Q: The target is a porin domain-containing protein from the Solemya velum gill symbiont.

Target sequence: MGDGDDKLLVTAGYTMNNVTVAGLYQEYEDDKTALLSVGVAMGNNNFVVKYGQTDWRDGYPTSTVWGIGAEHKLSKRSTAYIGYATSDDMYDDGKSTFSAGMIHNF

Starting nanobody: EVQLVESGGGLVQPGGSLRLSCAASGVTSSPILMGWFRQAPGKGREFVATHFSLYSRDRTNYADSVKGRFTISRDNAGNSVYLQMNSLRAEDTAVYYCLFFLDSFSARDILKSYWGQGTQVTVSS

This is the structural model for those sequences.
């Protein structure tokens, strides 16, 4: 129902050769959020950059999120990764997250 | 491997209530979005409700047709999402699917969606 309070969620992903691009866009009421992630595979490594932005109602400052990360194949079924993301939001001071982990595919 | 299992569907009379649950396994990061979609026979899959977590803010979104009757919620660990459905109507009859949307620094889960198998909800006299 579009009374100027649109409700929409769109996602898409595309892989071409060694590059993967994925995005998400959401509108809810007066808030609009867009996320974009780009990954580039180089041998056993994959490098990721992420960007997101939310435009809030009534001229409040735009919130942003940035991220950068890397992952390394340890074997056919095991991958280790690290990442760093930082964000700015109108209700919280900036927020930073460091991630590290391992994925096992059995 | 990420797996989602829905439960809580069934047969209910108009005006009745059901609570759907969706539990995830294999999740290594908190989903940025969890939600419920439904598909009636012969129709496409339609949006019902989502819970979106980004920028330290949680937001819930509902389709106009269910607003005020359905409530989405999650557990604190983020591995389960729920849909409380009240005042059910015949047009709510559908297979309900849960969705988790993950975004991590692993190539597996870069803005990656995972769907459950579906649970049938039938609203009939």
């Amino acid at each position: 129902m579009g009374d100027g309070d649109d409700k929409l969620l769109v996602t898409a992903g595309y892989t071409m050769n060694n590059v993967t691009v994925a995005g998400l866009y959401q509108e809810y009421e007066d808030d609009k959020t867009a996320l974009l992630s780009v990954g580039v595979a180089m041998g056993n490594n994959n490098f990721v950059v992420k960007y997101g932005q939310t435009d809030w109602r009534d001229g409040y400052p735009t919130s942003t999120v940035w991220g950068i990360g890397a992952e390394h194949k340890l074997s056919k079924r095991s991958t280790a990764y690290i990442g760093y993301a930082t964000s700015d939001d109108m209700y919280d001071d900036g927020k930073s997250t460091f991630s590290a982990g391992m994925i096992h595919n059995f | 491997e990420v797996q989602l299992v829905e439960s809580g569907g069934g047969l209910v009379q108009p005006g009745g209530s059901l609570r759907l649950s969706c539990a995830a396994s294999g999740v290594t990061s908190s989903p940025i979005l969890m939600g419920w979609f439904r598909q009636a026979p012969g129709k496409g899959r339609e949006f019902v409700a989502t819970h979106f977590s980004l920028y330290s803010r949680d937001r819930t979104n509902y389709a106009d047709s269910v607003k005020g009757r359905f409530t989405i919620s999650r557990d604190n660990a983020g591995n389960s999402v729920y849909l409380q459905m009240n005042s059910l109507r015949a047009e709510d009859t559908a297979v309900y699917y849960c969705l988790f949307f993950l975004d991590s620094f692993s190539a597996r889960d870069i803005l990656k969606s995972y769907w459950g198998q579906g649970t049938q909800v039938t609203v009939s006299s």

A: All structures here are models, so every effect on binding is a prediction rather than a measurement.

Q: Numbering the nanobody sequentially along its chain, what does L33S in CDR1 do?

A: It is predicted to bind more weakly. Binder Leu33 only grazes target Leu9 and Gln26, yet with serine the nanobody cannot be placed reliably. Such light contacts explain little, though leucine may also support the binder's own loops.

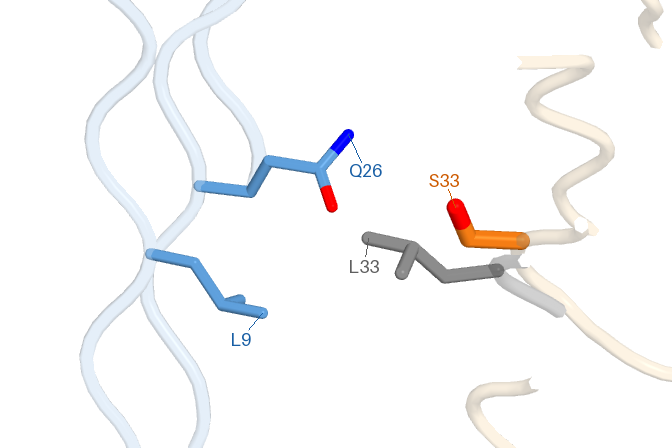
L33S near target Leu9 and Gln26, with the old side chain gray, the new one orange and target residues blue. Here and below, any dashes link polar atoms that lie close in one sampled model; the text follows the consensus of the predictions, so the two can differ.

Q: What about L54N in CDR2?

A: Predicted affinity is essentially unchanged, so the starting design remains the incumbent. Leucine rests against target Leu35, whereas asparagine hydrogen-bonds to target Thr54 and touches Trp56. Meanwhile binder Tyr55 loses its packing with target Thr54, Ser63 and Thr64, so gains and losses may cancel.

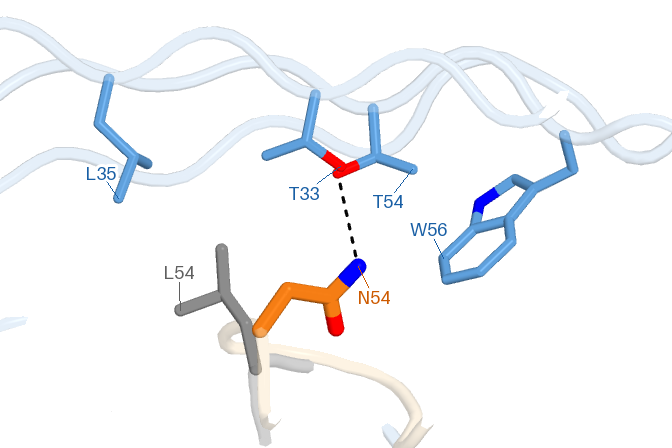
L54N with target Thr33, Leu35, Thr54 and Trp56.

Q: How does I32S+R57G+R108K fare?

A: The combination is computed to be unfavorable. In the incumbent, binder Ile32 brushes target Leu24 and Leu35, binder Arg57 lies against target Trp56, Asp89 and Tyr91, and binder Arg108 meets target Ile103. The variant has no dependable binding geometry. Glycine removes a well-engaged side chain, but no mutation can be singled out.

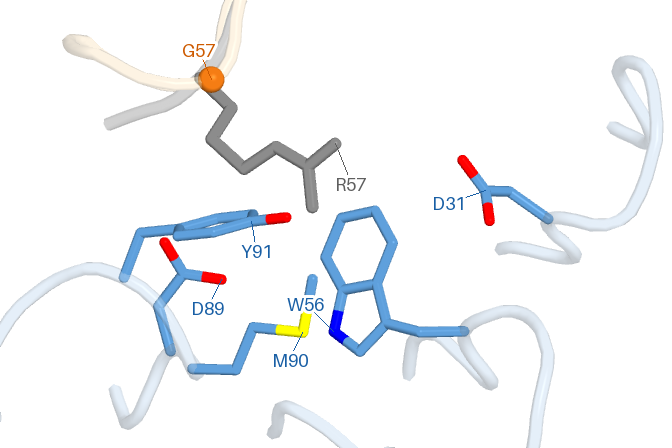
R57G laid onto the earlier design's pose, near target Trp56, Asp89 and Tyr91.

Q: And D103N in CDR3?

A: It is expected to hurt. Binder Asp103 forms a salt bridge with target Lys50, and with asparagine the model settles on no clear arrangement. Since the shape is nearly preserved, the negative charge is probably what matters.

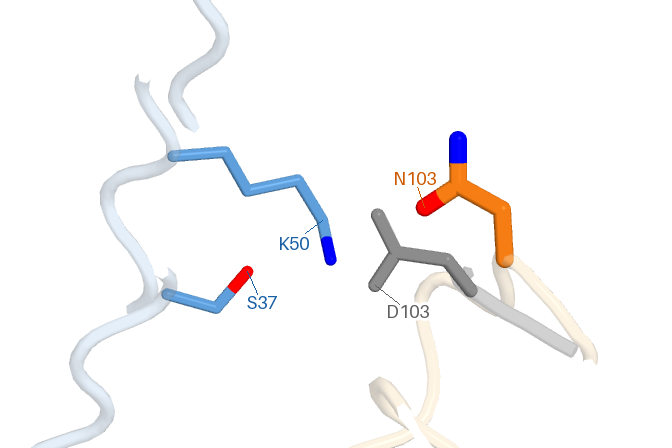
D103N laid onto the earlier design's pose, beside target Ser37 and Lys50.

Q: What happens with F101I, also in CDR3?

A: Predicted affinity rises, and this becomes the incumbent. Phenylalanine contacts target Thr11 and Leu24; isoleucine keeps Leu24 and trades Thr11 for Leu9. Binder Leu111 now reaches target Leu24 too. A compact, branched side chain seems to nest better among these leucines, even though binder Ser104 loses its backbone hydrogen bond to target Lys50 and binder Phe105 leaves target Ser99.

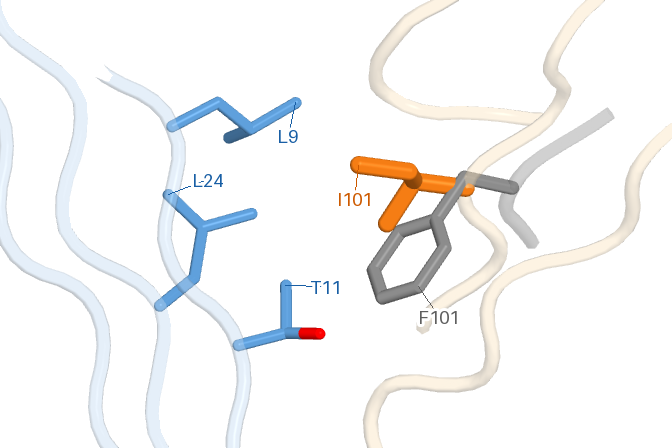
F101I with target Leu9, Thr11 and Leu24.

Q: What comes of Y55M+F105I+I110T?

A: This variant is predicted to bind more weakly. Binder Tyr55 hydrogen-bonds to target Thr54 and spreads over Trp56 and Ser63 to Val65; methionine touches Ser63, Val65 and Ser87 without those bonds. At binder position 105, isoleucine leaves target Lys50, Gly67 and Gly69 and reaches toward Thr97 to Ser99. Binder Thr110 keeps target Ser37 but gives up Ala22 and Val48. Any of these losses could contribute.

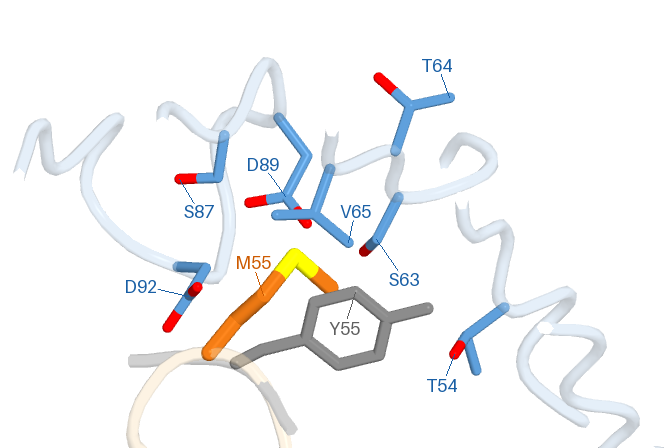
Y55M with target Thr54, Ser63, Val65 and Ser87.

Q: What does L54Y do?

A: It is computed to be favorable and joins F101I in the incumbent. Binder Leu54 at this stage touches target Val65, while tyrosine spans both Val65 and Leu35. The larger ring plausibly covers more of this nonpolar patch. Binder Ser104 regains its bond to target Lys50, although binder Tyr55 loses its hydrogen bonds to target Thr54.

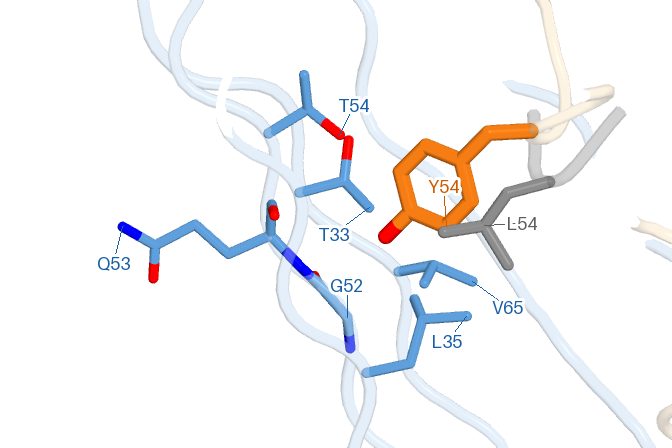
L54Y with target Thr33, Leu35 and Val65.

Q: How about I32Y in CDR1?

A: Predicted affinity falls sharply. Tyrosine presses against target Leu24 and Leu35, which isoleucine only skims. However, binder Phe105 loses target Gly67 and binder Ser106 loses target Tyr81, while binder Ala107 picks up target Asn46. The added bulk may nudge CDR3 out of place, so more local contact need not mean a better interface.

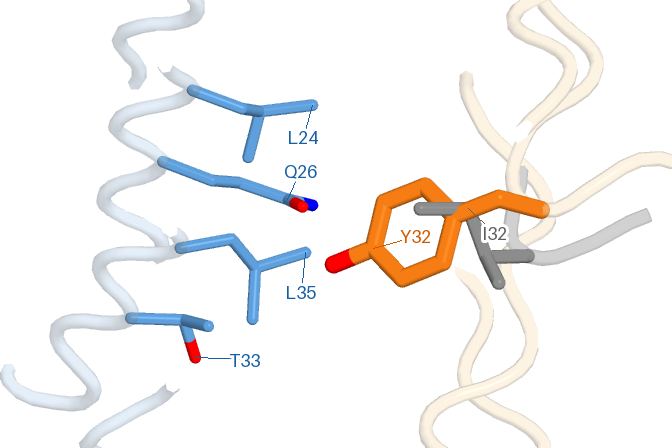
I32Y with target Leu24, Gln26, Thr33 and Leu35.

Q: What is the effect of R108E in CDR3?

A: It is expected to hurt. Binder Arg108 leans on target Ile103, whereas glutamate finds no lasting partner, and binder Ser106 again parts from target Tyr81. Charge reversal may unsettle this stretch of loop, though no salt bridge to the target is lost.

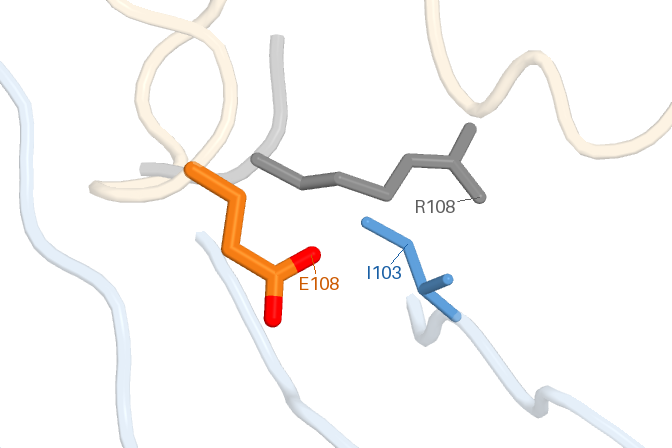
R108E near target Ile103.

Q: And R108Y at the same position?

A: That is predicted to bind much more weakly. Tyrosine also fails to take over arginine's contact with target Ile103, and binder Ser106 loses target Tyr81. A flexible, positive side chain may suit this position, but the contacts do not explain why tyrosine costs so much.

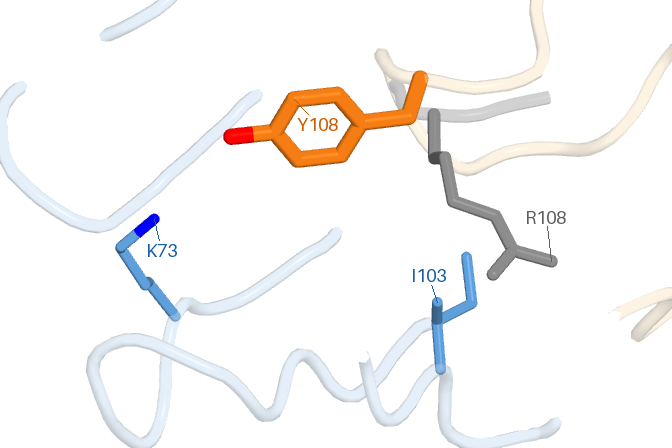
R108Y near target Lys73 and Ile103.

Q: How does F105R+S106R+A107L turn out?

A: It is computed to be strongly unfavorable, with no trustworthy placement on the target. Binder Phe105 normally lies across a patch that includes target Val48, Lys50, Gly67, Gly69 and Gly83, where the glycines leave room for a flat ring. Binder Ser106 and the Ala107 backbone hydrogen-bond to target Glu71. Positive charge near target Lys50 or crowding around Glu71 could be responsible.

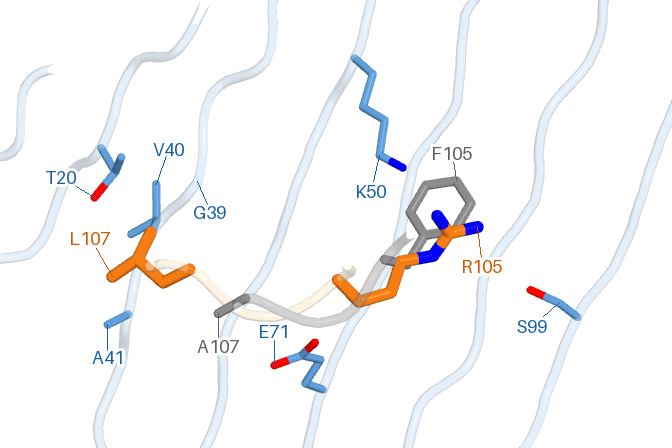
F105R and A107L with target Gly39, Lys50, Glu71 and Ser99.

Q: What about I32A+S104K+F105S?

A: Predicted affinity falls steeply, and the binding mode becomes uncertain. Serine cannot cover the glycine-rich target patch as binder Phe105 does. Lysine brings positive charge to binder position 104, whose backbone bonds to target Lys50, and alanine shortens the lightly engaged binder Ile32. Losing the ring is a plausible cause, but it is not tested alone.

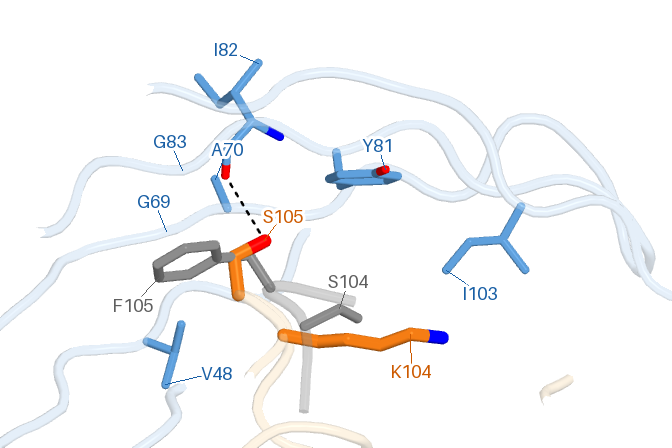
F105S and S104K with target Val48, Gly69, Tyr81 and Gly83.

Q: What does D103Y do?

A: It is expected to hurt badly. Tyrosine cannot reproduce binder Asp103's salt bridge with target Lys50, and no convincing complex emerges. Together with the asparagine result, this suggests that the site needs an acid, and that extra bulk may add a further penalty.

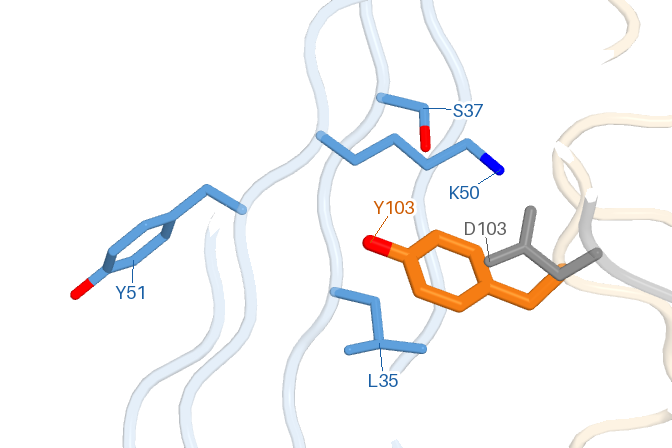
D103Y with target Leu35, Ser37 and Lys50.

Q: How does I32T+Y54I+S56M compare?

A: It is predicted to bind more weakly than the incumbent. Binder Thr32 retains only a faint touch on target Leu35, and binder Ile54 meets target Leu35 and Val65, as tyrosine does. Binder Ser56 sits loosely by target Asp89, Asp92 and Lys95, whereas methionine settles against Ala85 and Lys95. Binder Thr50 even gains a hydrogen bond to target Gln26, so the contacts leave the decline unexplained.

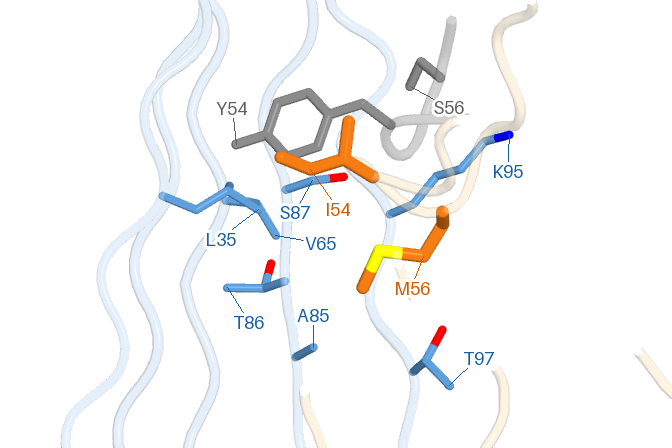
Y54I and S56M with target Leu35, Val65, Ala85 and Lys95.

Q: What happens with L111R in CDR3?

A: The mutation is computed to be highly unfavorable. Binder Leu111 fits against target Ala22, Gly23, Leu24 and Leu35, and with arginine the model finds no reliable fit. This nonpolar surface probably offers nothing to compensate for burying a charge.

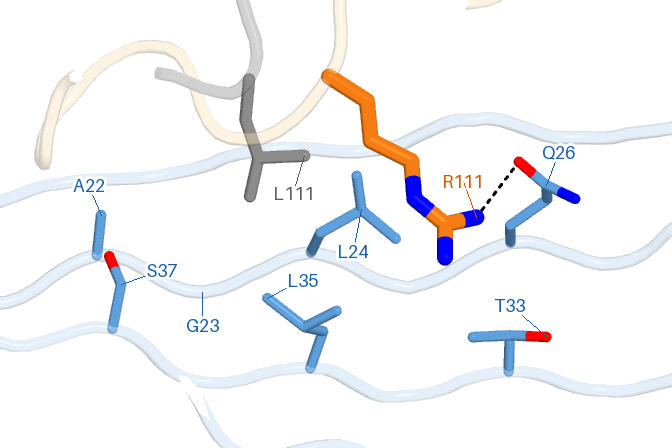
L111R with target Ala22, Gly23, Leu24 and Leu35.

Q: And F52E+R108K+I110M?

A: This variant is predicted to bind much more tightly and becomes the incumbent. In CDR2, binder Phe52 rests on target Gln26 and Thr33, while glutamate forms a salt bridge with Lys7 and a hydrogen bond with Gln26. Binder Met110 exchanges isoleucine's contact with target Val48 for Ser37, Val38 and Gly39. Binder Lys108 keeps the positive charge but drops target Ile103, so that contact appears dispensable.

The nanobody also shifts. Its Thr50 hydrogen-bonds to target Lys7 and its Tyr54 to target Gln26, leaving Val65. Binder Asp64 loses its salt bridge with target Lys7, but binder Lys67 moves away from that like charge. Better charge pairing and methionine's reach may both help, though the credit belongs to the combination.

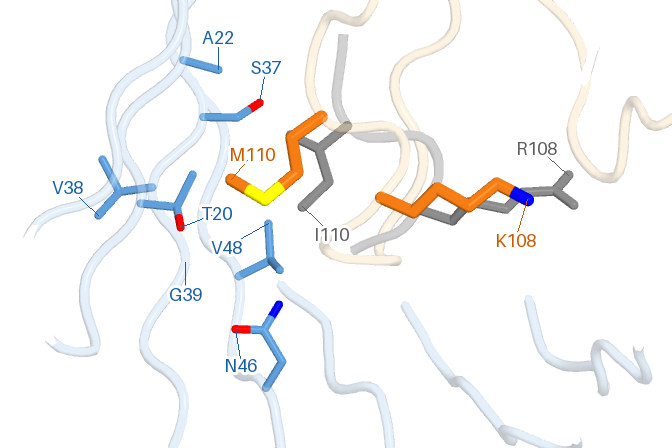
I110M and R108K with target Ser37, Val38, Gly39 and Val48.

Q: What does S113V in CDR3 do?

A: Predicted affinity stays about level, and the mutation is not kept. Valine makes firmer contact with target Thr11 than serine does. Binder Asp64 also gains target Asp5, and binder Phe105 gains target Gly67, but these additions apparently count for little.

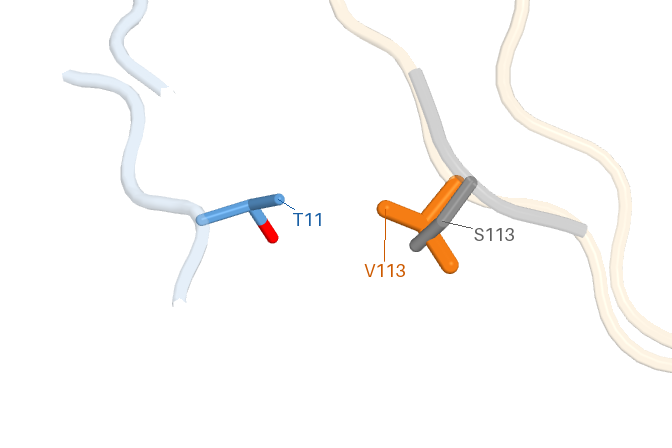
S113V beside target Thr11.

Q: Which design is best overall?

A: The one carrying F52E+L54Y+F101I+R108K+I110M. It is predicted to bind much more tightly than the starting nanobody, with a confidently modeled interface.

Final sequence: EVQLVESGGGLVQPGGSLRLSCAASGVTSSPILMGWFRQAPGKGREFVATHESYYSRDRTNYADSVKGRFTISRDNAGNSVYLQMNSLRAEDTAVYYCLFILDSFSAKDMLKSYWGQGTQVTVSS

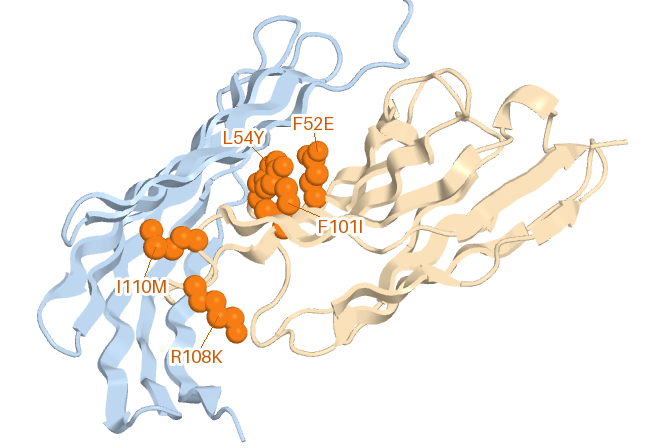
The final complex, with the target pale blue, the binder pale orange and side chains that differ from the start as orange spheres.

Q: What does this target want from a binder?

A: The predictions favor nonpolar cover over its strands, with matched charges nearby. In CDR3, that means aliphatic side chains at binder positions 101 and 111 for the surface around target Leu9, Ala22, Leu24 and Leu35, and an acid at binder position 103 for target Lys50. Binder Phe105 covers the glycine-rich patch, Ser106 and Ala107 bond to target Glu71, and binder Met110 lies along target Ser37 to Gly39, although these positions are only ever changed in combinations.

In CDR2, the predictions favor tyrosine at binder position 54, against target Leu35 and Gln26. The best model also pairs binder Glu52 with target Lys7, binder Tyr55 with target Thr54, and binder Arg57 and Arg59 with target Asp93 and Asp89, respectively.

On the binder side, they argue against neutralizing Asp103, putting a positive charge at 111, placing a bulky ring at 32, shrinking Leu33 to serine, or using glutamate or tyrosine at 108.